# Antibody variants against an HTH lysR-type domain-containing protein

Target, an HTH lysR-type domain-containing protein from Chloroflexota: MELRQLISFYHVARLRSVSKAARTLELGQPTVTTHLRKLEDEFDIVLFDRIKRPIQLTSEGSTLLELVTPVIQAVDTLKNPKRTTASAEDHS

Starting antibody Fv, with each chain numbered sequentially: VH: EVKLVESGGGLVAPGGSLKLSCAASGFTVSTNFMSWVRQTPEKRLEWVAYINGILNLIYYPDTVKGRFTISRDNAKNTLYLQMSSLKSEDTAIYYCIRVGAPDQYWGQGTTLTVSS VL: DVLMTQTPLSLPVSLGDQASISCRSSQTLLDFYGDYRLEWYLQKPGQSPKLLIYRASNRYSGVPDRFSGSGSGTDFTLKISRVEAEDLGVYYCFQTLYWPRTFGGGTKLEIK

Computed backbone of the complex, before any changes:
């Protein structure tokens, strides 16, 4: 399990589109689908309904998204140092 | 080295109960994907329980739902299958399996016979 | 539930022959990524089943290259290019796309 795989999953789930997620992440669609497949293998689940448009999470996919969302938000906080007052208080 | 050892099989009357155990070594049951699969005397294989240790997801087929309960004891690193309201069609060899990537492992099986 | 139908039920062969085993599912096994969630297992006498093929065509670690899987949609085939004595036993297909996960009825590969 790698952070880039979780990020790909998060964006595909939120945007309901592999192509939109790929554009947002500046990745190829095959790279995004490879990330999702590796997550499915690593967690032994099926994340998305195969044919539906817009794409829909399975119940297993929804469970994973609940767990992944805080991880992505924490990474976003680390990448956006404008929350420095909270971080500075932690370091002081 | 990964090892799975089932135990607790035996002869039970219809309507009875029995708890199977699967002692695991070489990996942690609580963070892995585990199943029970049974093989009937006719050599048919049937998946009967699944637990996803990471996501806390549990599934059963309708044939056993409400009668079988998969569980684990993390301190003992042991998987269980509690079976109740047993029927003659539950007679089988029961295998404990670690599923998922990268490697899959099967135990040797333990035999349940349901007979009057 | 997805019904998995295997043919033949019994397949007598001579050593060195090619063998071909068929599995049909009642629903497509095509996943979101374009792969088929179909596995093949071999159970030798007195042993637990062992995984041979995953995602319809990928050999599991340590499986000889004389085993190959193919197929699409609902129709899948396991081929053994040159049958050896250690290949004898019962072969099962197994789908992992839908809950409940379901096995085929088995195909016994045996000597003529």
């Amino acid at each position: 399990m790698e952070l880039r795989q979780l990020i790909s999953f998060y964006h595909v789930a939120r945007l309901r589109s592999v192509s939109k997620a790929a554009r947002t992440l500046e990745l190829g669609q095959p790279t995004v689908t490879t990330h999702l497949r590796k997550l499915e293998d690593e967690f032994d689940i099926v994340l998305f309904d195969r044919i539906k448009r817009p794409i829909q999470l399975t119940s297993e996919g929804s469970t994973l998204l609940e767990l992944v969302t805080p991880v992505i938000q924490a990474v976003d906080t680390l990448k956006n140092p404008k929350r420095t007052t909270a971080s500075a208080e932690d370091h002081s | 080295e990964v090892k799975l050892v089932e135990s607790g099989g035996g002869l039970v009357a219809p309507g009875g109960s029995l708890k199977l155990s699967c002692a695991a070594s070489g990996f942690t049951v609580s963070t892995n994907f585990m199943s029970w699969v049974r093989q009937t005397p006719e050599k048919r294989l049937e998946w009967v329980a699944y637990i996803n240790g990471i996501l806390n997801l549990i599934y059963y087929p309708d044939t056993v739902k409400g009668r079988f309960t998969i569980s684990r004891d993390n301190a003992k690193n042991t998987l269980y299958l509690q079976m109740s309201s047993l029927k003659s069609e539950d007679t089988a060899i029961y295998y404990c399996i670690r599923v998922g990537a990268p490697d899959q492992y099967w135990g040797q099986g333990t035999t349940l016979t349901v007979s009057s | 539930d997805v019904l998995m139908t295997q043919t033949p039920l019994s397949l007598p062969v001579s050593l060195g022959d090619q063998a071909s085993i068929s599995c049909r599912s009642s629903q497509t096994l095509l996943d979101f990524y374009g792969d088929y969630r179909l596995e093949w297992y071999l159970q030798k006498p007195g042993q637990s089943p062992k995984l041979l093929i995953y995602r319809a065509s990928n050999r599991y670690s340590g499986v000889p290259d004389r085993f190959s899987g193919s197929g699409s949609g609902t129709d899948f085939t396991l081929k053994i290019s040159r049958v050896e004595a250690e290949d004898l036993g019962v072969y099962y297909c197994f789908q992992t796309l839908y809950w409940p996960r379901t096995f085929g009825g088995g195909t016994k590969l045996e000597i003529k």

All structures and binding effects here are computed estimates that would need confirming by experiment.

1. Problem: In the starting template, heavy-chain Phe33 rests against target Glu42, Phe43 and Asp44. Classify F33N as affinity-enhancing, affinity-reducing or neutral. Solution: Predicted neutral, so the template stays. Asn33 touches target Asp44 and hydrogen-bonds to the Phe43 backbone, perhaps compensating for the lost ring.

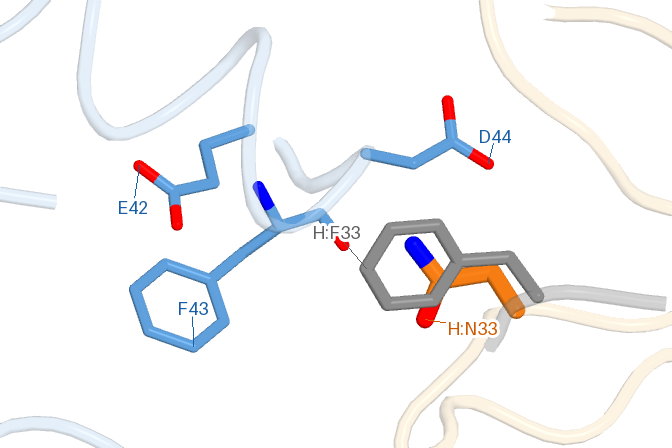
Heavy-chain F33N beside target Glu42, Phe43 and Asp44, with the old side chain gray, the new orange and target residues blue. Dashes in these pictures mark polar contacts in a single prediction; the text follows the consensus of the predictions, so the two can differ.

2. Problem: Heavy-chain Asn52 hydrogen-bonds to the backbone of target Phe43. What does N52D do to affinity? Solution: It lowers predicted affinity sharply and is dropped. No reliable pose emerges. Aspartate lacks asparagine's hydrogen-bond donor, and nearby target Asp44 probably repels it.

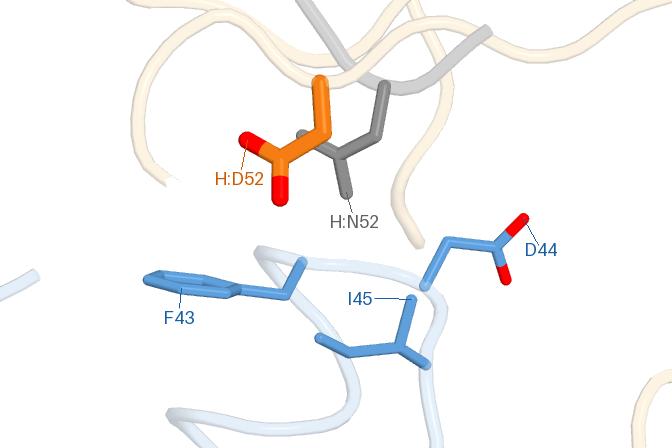
Heavy-chain N52D beside target Phe43, Asp44 and Ile45.

3. Problem: Heavy-chain Tyr50 hydrogen-bonds to target Asp44's side chain and backbone, while heavy-chain Leu57 touches target Glu60 and Thr63. True or false: Y50F with L57G binds less tightly than the template. Solution: True, far less tightly in the prediction, and both are dropped. The pose is uncertain. Losing the hydroxyl, the leucine's packing or both could be responsible.

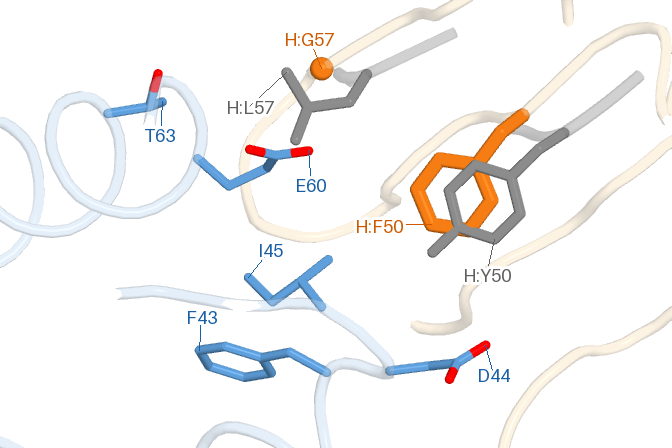
Heavy-chain Y50F and L57G beside target Asp44, Glu60 and Thr63.

4. Problem: Light-chain Arg101 forms a salt bridge with target Asp44. Does R101Q make a better binder? Solution: No, predicted binding is about the same, and the template stays. Gln101 makes no lasting target contact, suggesting that this bridge is dispensable.

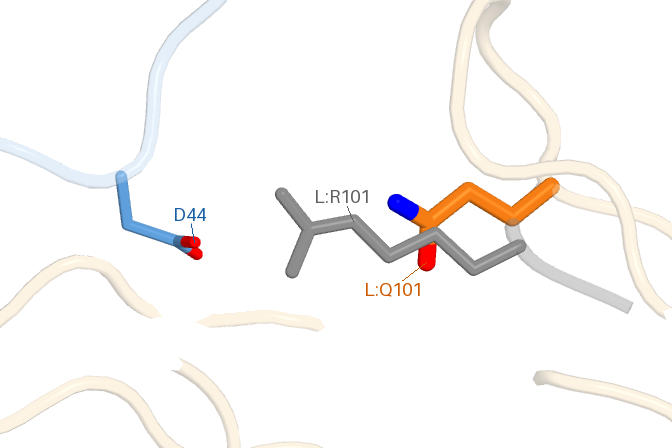
Light-chain R101Q beside target Asp44.

5. Problem: Heavy-chain Leu57 lies against target Glu60 and Thr63. Say whether L57N leaves binding better or worse. Solution: Worse, as modelled, so leucine stays. Asn57 only grazes those residues, and light-chain Leu30 loses its packing against target Arg50. A nonpolar side chain probably covers this stretch of helix better.

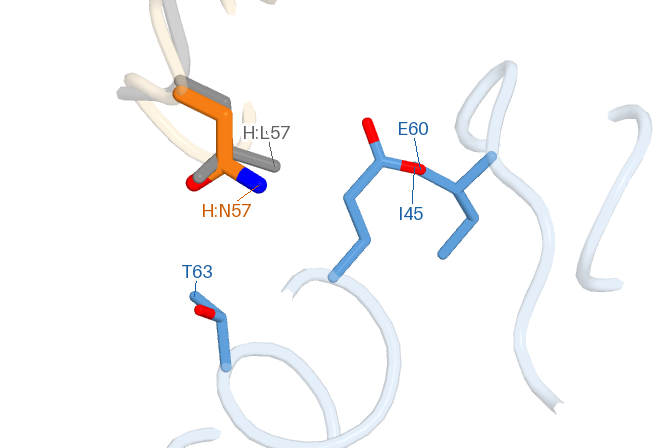
Heavy-chain L57N beside target Ile45, Glu60 and Thr63.

6. Problem: Light-chain Thr28 brushes target Arg50, and light-chain Thr96 has no persistent target contact. Should T28P with T96V bind worse than the template? Solution: No, it is expected to bind similarly, and neither is kept. Neither new residue engages the target. Light-chain Arg101 loses its bridge to target Asp44, again at little apparent cost.

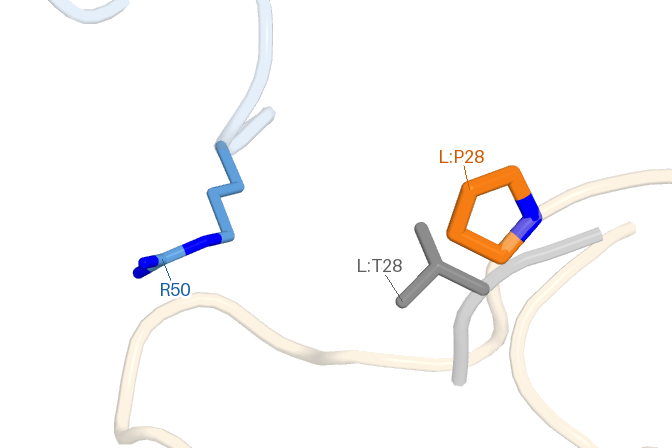
Light-chain T28P beside target Arg50.

7. Problem: Light-chain Asp31 sits near the like-charged target Glu40, with which light-chain Arg37 forms a salt bridge. Classify the effect of D31E with R37M on affinity. Solution: Predicted strongly affinity-reducing, and both are dropped. No dependable pose is found. Removing the positive partner while lengthening the acid may leave repulsion from target Glu40 unbalanced.

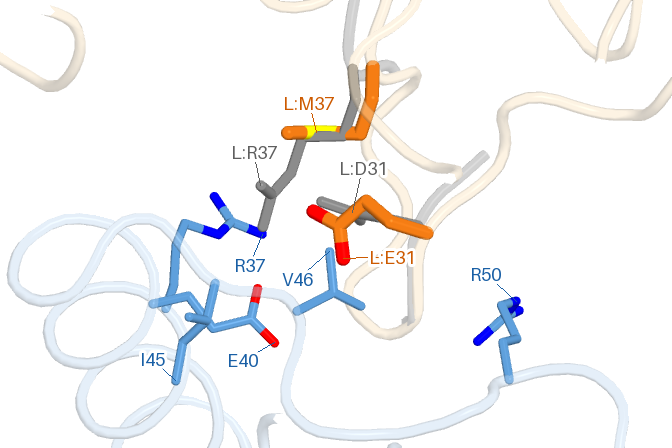
Light-chain D31E and R37M beside target Arg37, Glu40 and Ile45.

8. Problem: Heavy-chain Ile54 and Leu55 both touch target Phe43, and the leucine also reaches target Ile45. What does I54A with L55A do to affinity? Solution: It lowers computed affinity, so the template stays. Neither alanine holds contact, and the antibody shifts. Heavy-chain Tyr50 trades its hydrogen bonds with target Asp44 for bonding to the Phe43 backbone. This hydrophobic patch seems to need larger side chains.

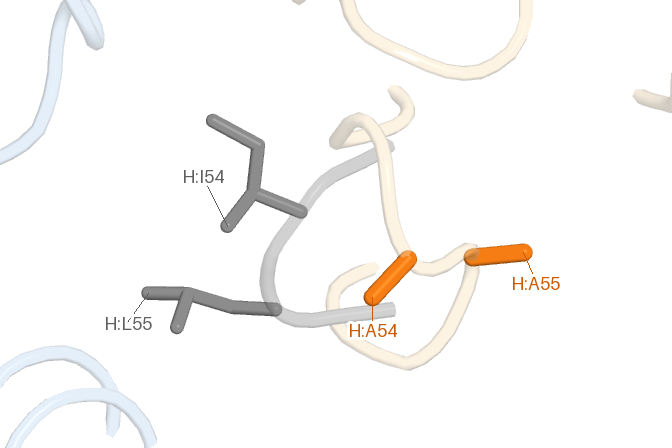
Heavy-chain I54A and L55A, with the old binder overlaid on the new pose.

9. Problem: Heavy-chain Ile54 contacts target Phe43, and light-chain Asp35 forms a salt bridge with target Arg37. True or false: heavy-chain I54F with light-chain D35Y weakens binding. Solution: True, the predicted loss is large, and both are dropped. With no trustworthy pose, crowding by the new rings and loss of the bridge both remain plausible causes.

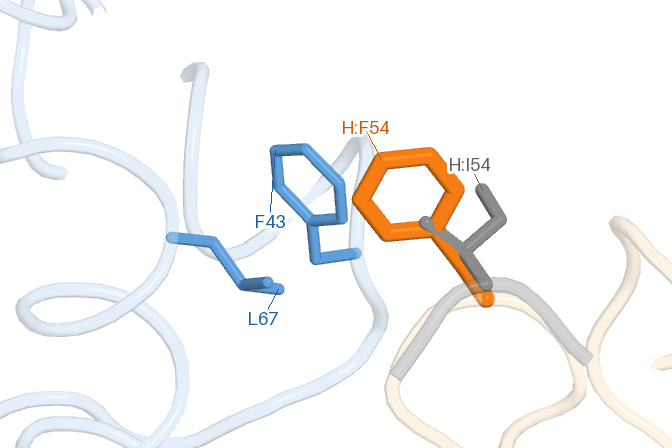
Heavy-chain I54F beside target Phe43 and Leu67.

10. Problem: Heavy-chain Tyr59 leans on target Glu60, and light-chain Thr28 skims target Arg50. Does Y59W with T28V make a better binder? Solution: No, modelled binding holds about steady, and the template stays. Trp59 still covers target Glu60, while Val28 has no stable contact. Either aromatic ring apparently serves.

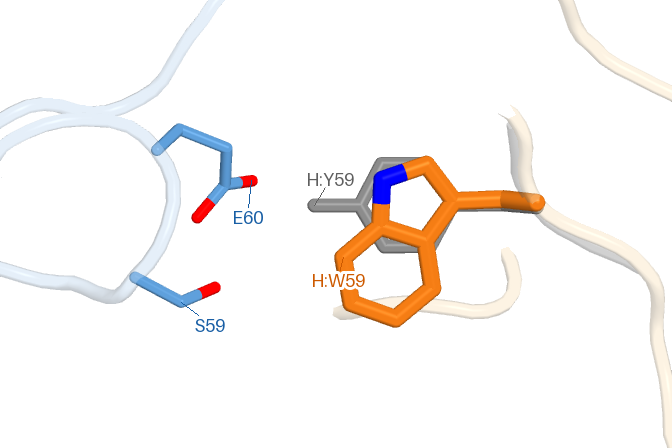
Heavy-chain Y59W beside target Ser59 and Glu60.

11. Problem: Heavy-chain Tyr59 contacts target Glu60, and light-chain Leu97 contacts target Val46. Say whether Y59G with L97S leaves binding better or worse. Solution: Worse, by prediction, and both are dropped. Gly59 loses contact, Ser97 scarcely reaches target Val46, and light-chain Trp99 loses its hydrogen bond to target Glu60. Reduced packing at either site could explain the decline.

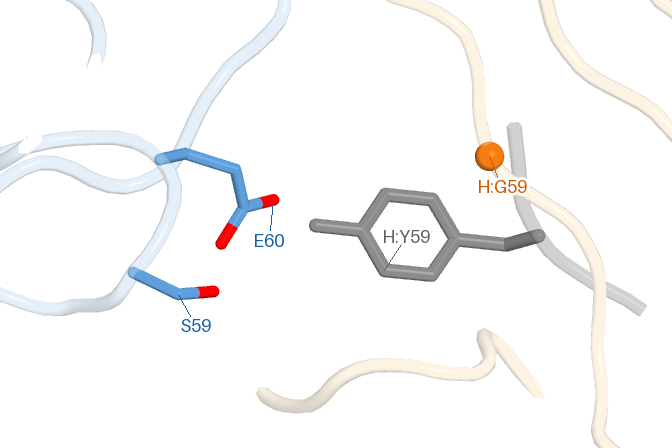
Heavy-chain Y59G beside target Ser59 and Glu60.

12. Problem: Heavy-chain Phe33 touches target Glu42, Phe43 and Asp44. Light-chain Tyr33 lies along target Thr33, Leu36, Arg37 and Glu40, hydrogen-bonding to Glu40 and, through its own backbone, to Arg37. Should heavy-chain F33Y with light-chain Y33R bind worse? Solution: Yes, it is expected to, and neither is kept. The new tyrosine hydrogen-bonds to target Glu42's backbone. The new arginine bridges to target Glu40 but brings its charge close to target Arg37. That repulsion may outweigh the gains, though neither substitution is tested alone.

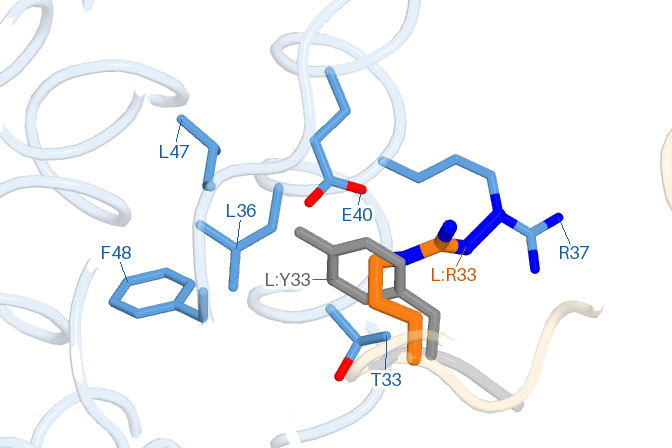
Light-chain Y33R beside target Thr33, Leu36, Arg37 and Glu40.

13. Problem: Heavy-chain Phe33 covers target Glu42, Phe43 and Asp44, and light-chain Trp99 hydrogen-bonds to target Glu60. Classify the effect of F33H with W99H on affinity. Solution: Predicted affinity-enhancing, and this variant becomes the template. His33 hydrogen-bonds to target Glu42's backbone while still touching Phe43 and Asp44. His99 hardly reaches target Glu60, but heavy-chain Tyr59 gains a hydrogen bond there. The new bonds may explain the gain, which cannot be assigned to either substitution.

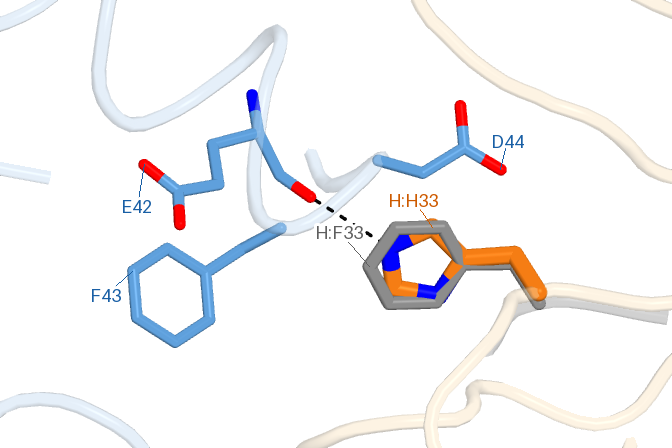
Heavy-chain F33H beside target Glu42, Phe43 and Asp44.

14. Problem: Heavy-chain Ile54 now touches target Glu42 and Phe43, while light-chain Leu30 only grazes target Arg50. What does I54L with L30E do to affinity? Solution: It raises predicted affinity, and both join the template. Leu54 keeps the same partners, and Glu30 lies against target Arg50 in a salt bridge. Heavy-chain Tyr50 loses some contact with target Asp44. The new charge pair plausibly helps, but its effect is not isolated.

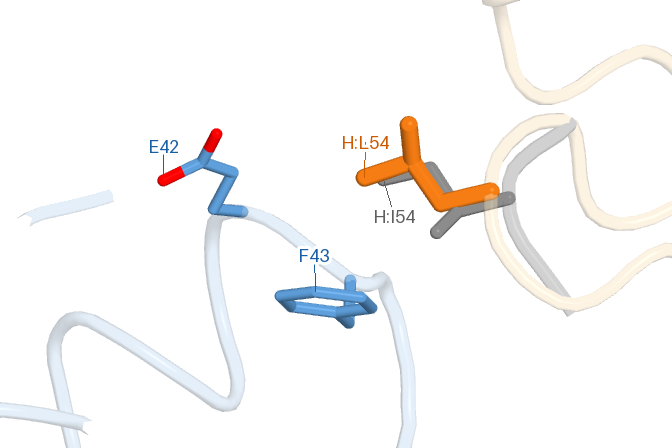
Heavy-chain I54L beside target Glu42 and Phe43.

15. Problem: Light-chain Tyr33 contacts target Thr33, Leu36, Arg37 and Glu40, hydrogen-bonding to Glu40. True or false: Y33K binds less tightly than the template. Solution: False, it is predicted to bind more tightly and is kept. Lys33 forms a salt bridge with target Glu40 and touches target Thr33 and Arg37. Light-chain Phe32 moves from target Val18 and Ile55 to Leu36 and Glu40. Lysine probably helps by reaching the acid without the close like-charge approach that arginine makes.

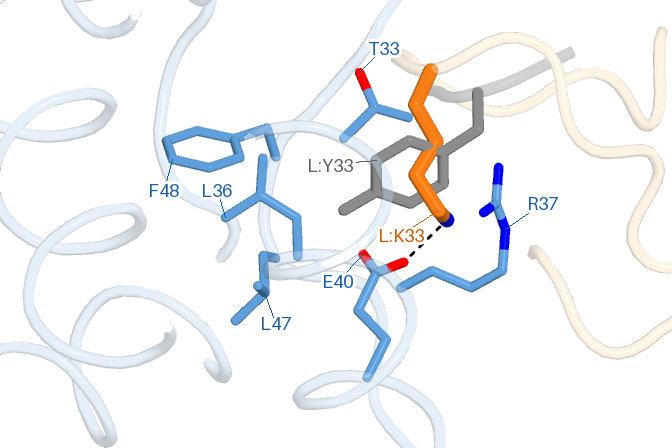
Light-chain Y33K beside target Thr33, Leu36, Arg37 and Glu40.

The best design, variant 15, carries heavy-chain F33H and I54L with light-chain L30E, Y33K and W99H. It is predicted to bind far better than the start. In its confidently modelled interface, light-chain His99 does hydrogen-bond to target Glu60.

Final sequence: VH: EVKLVESGGGLVAPGGSLKLSCAASGFTVSTNHMSWVRQTPEKRLEWVAYINGLLNLIYYPDTVKGRFTISRDNAKNTLYLQMSSLKSEDTAIYYCIRVGAPDQYWGQGTTLTVSS VL: DVLMTQTPLSLPVSLGDQASISCRSSQTLEDFKGDYRLEWYLQKPGQSPKLLIYRASNRYSGVPDRFSGSGSGTDFTLKISRVEAEDLGVYYCFQTLYHPRTFGGGTKLEIK

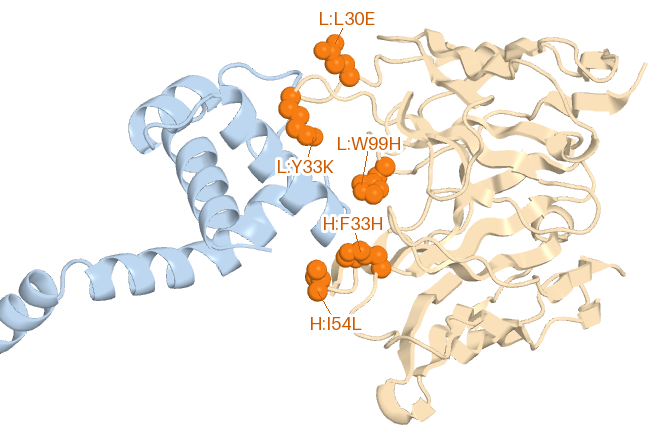
The final complex, with the target pale blue, the binder pale orange and the changed side chains as orange spheres.

For this target, the predictions favor a light chain that supplies opposite charges: Lys33 and Arg37 for target Glu40, Glu30 for target Arg50, and Asp35 for target Arg37. In the heavy chain, they favor hydrogen-bond donors (His33, Tyr50 and Asn52) along target Glu42 to Asp44. They also favor bulky aliphatic side chains at heavy-chain 54, 55 and 57, against target Phe43, Ile45 and the Glu60 helix, and an aromatic ring at heavy-chain 59.

The predictions disfavor aspartate at heavy-chain 52 and smaller or polar replacements for those aliphatic residues. Paired substitutions also suggest avoiding phenylalanine at heavy-chain 50 or 54, arginine at light-chain 33, and loss of the charges at light-chain 35 and 37.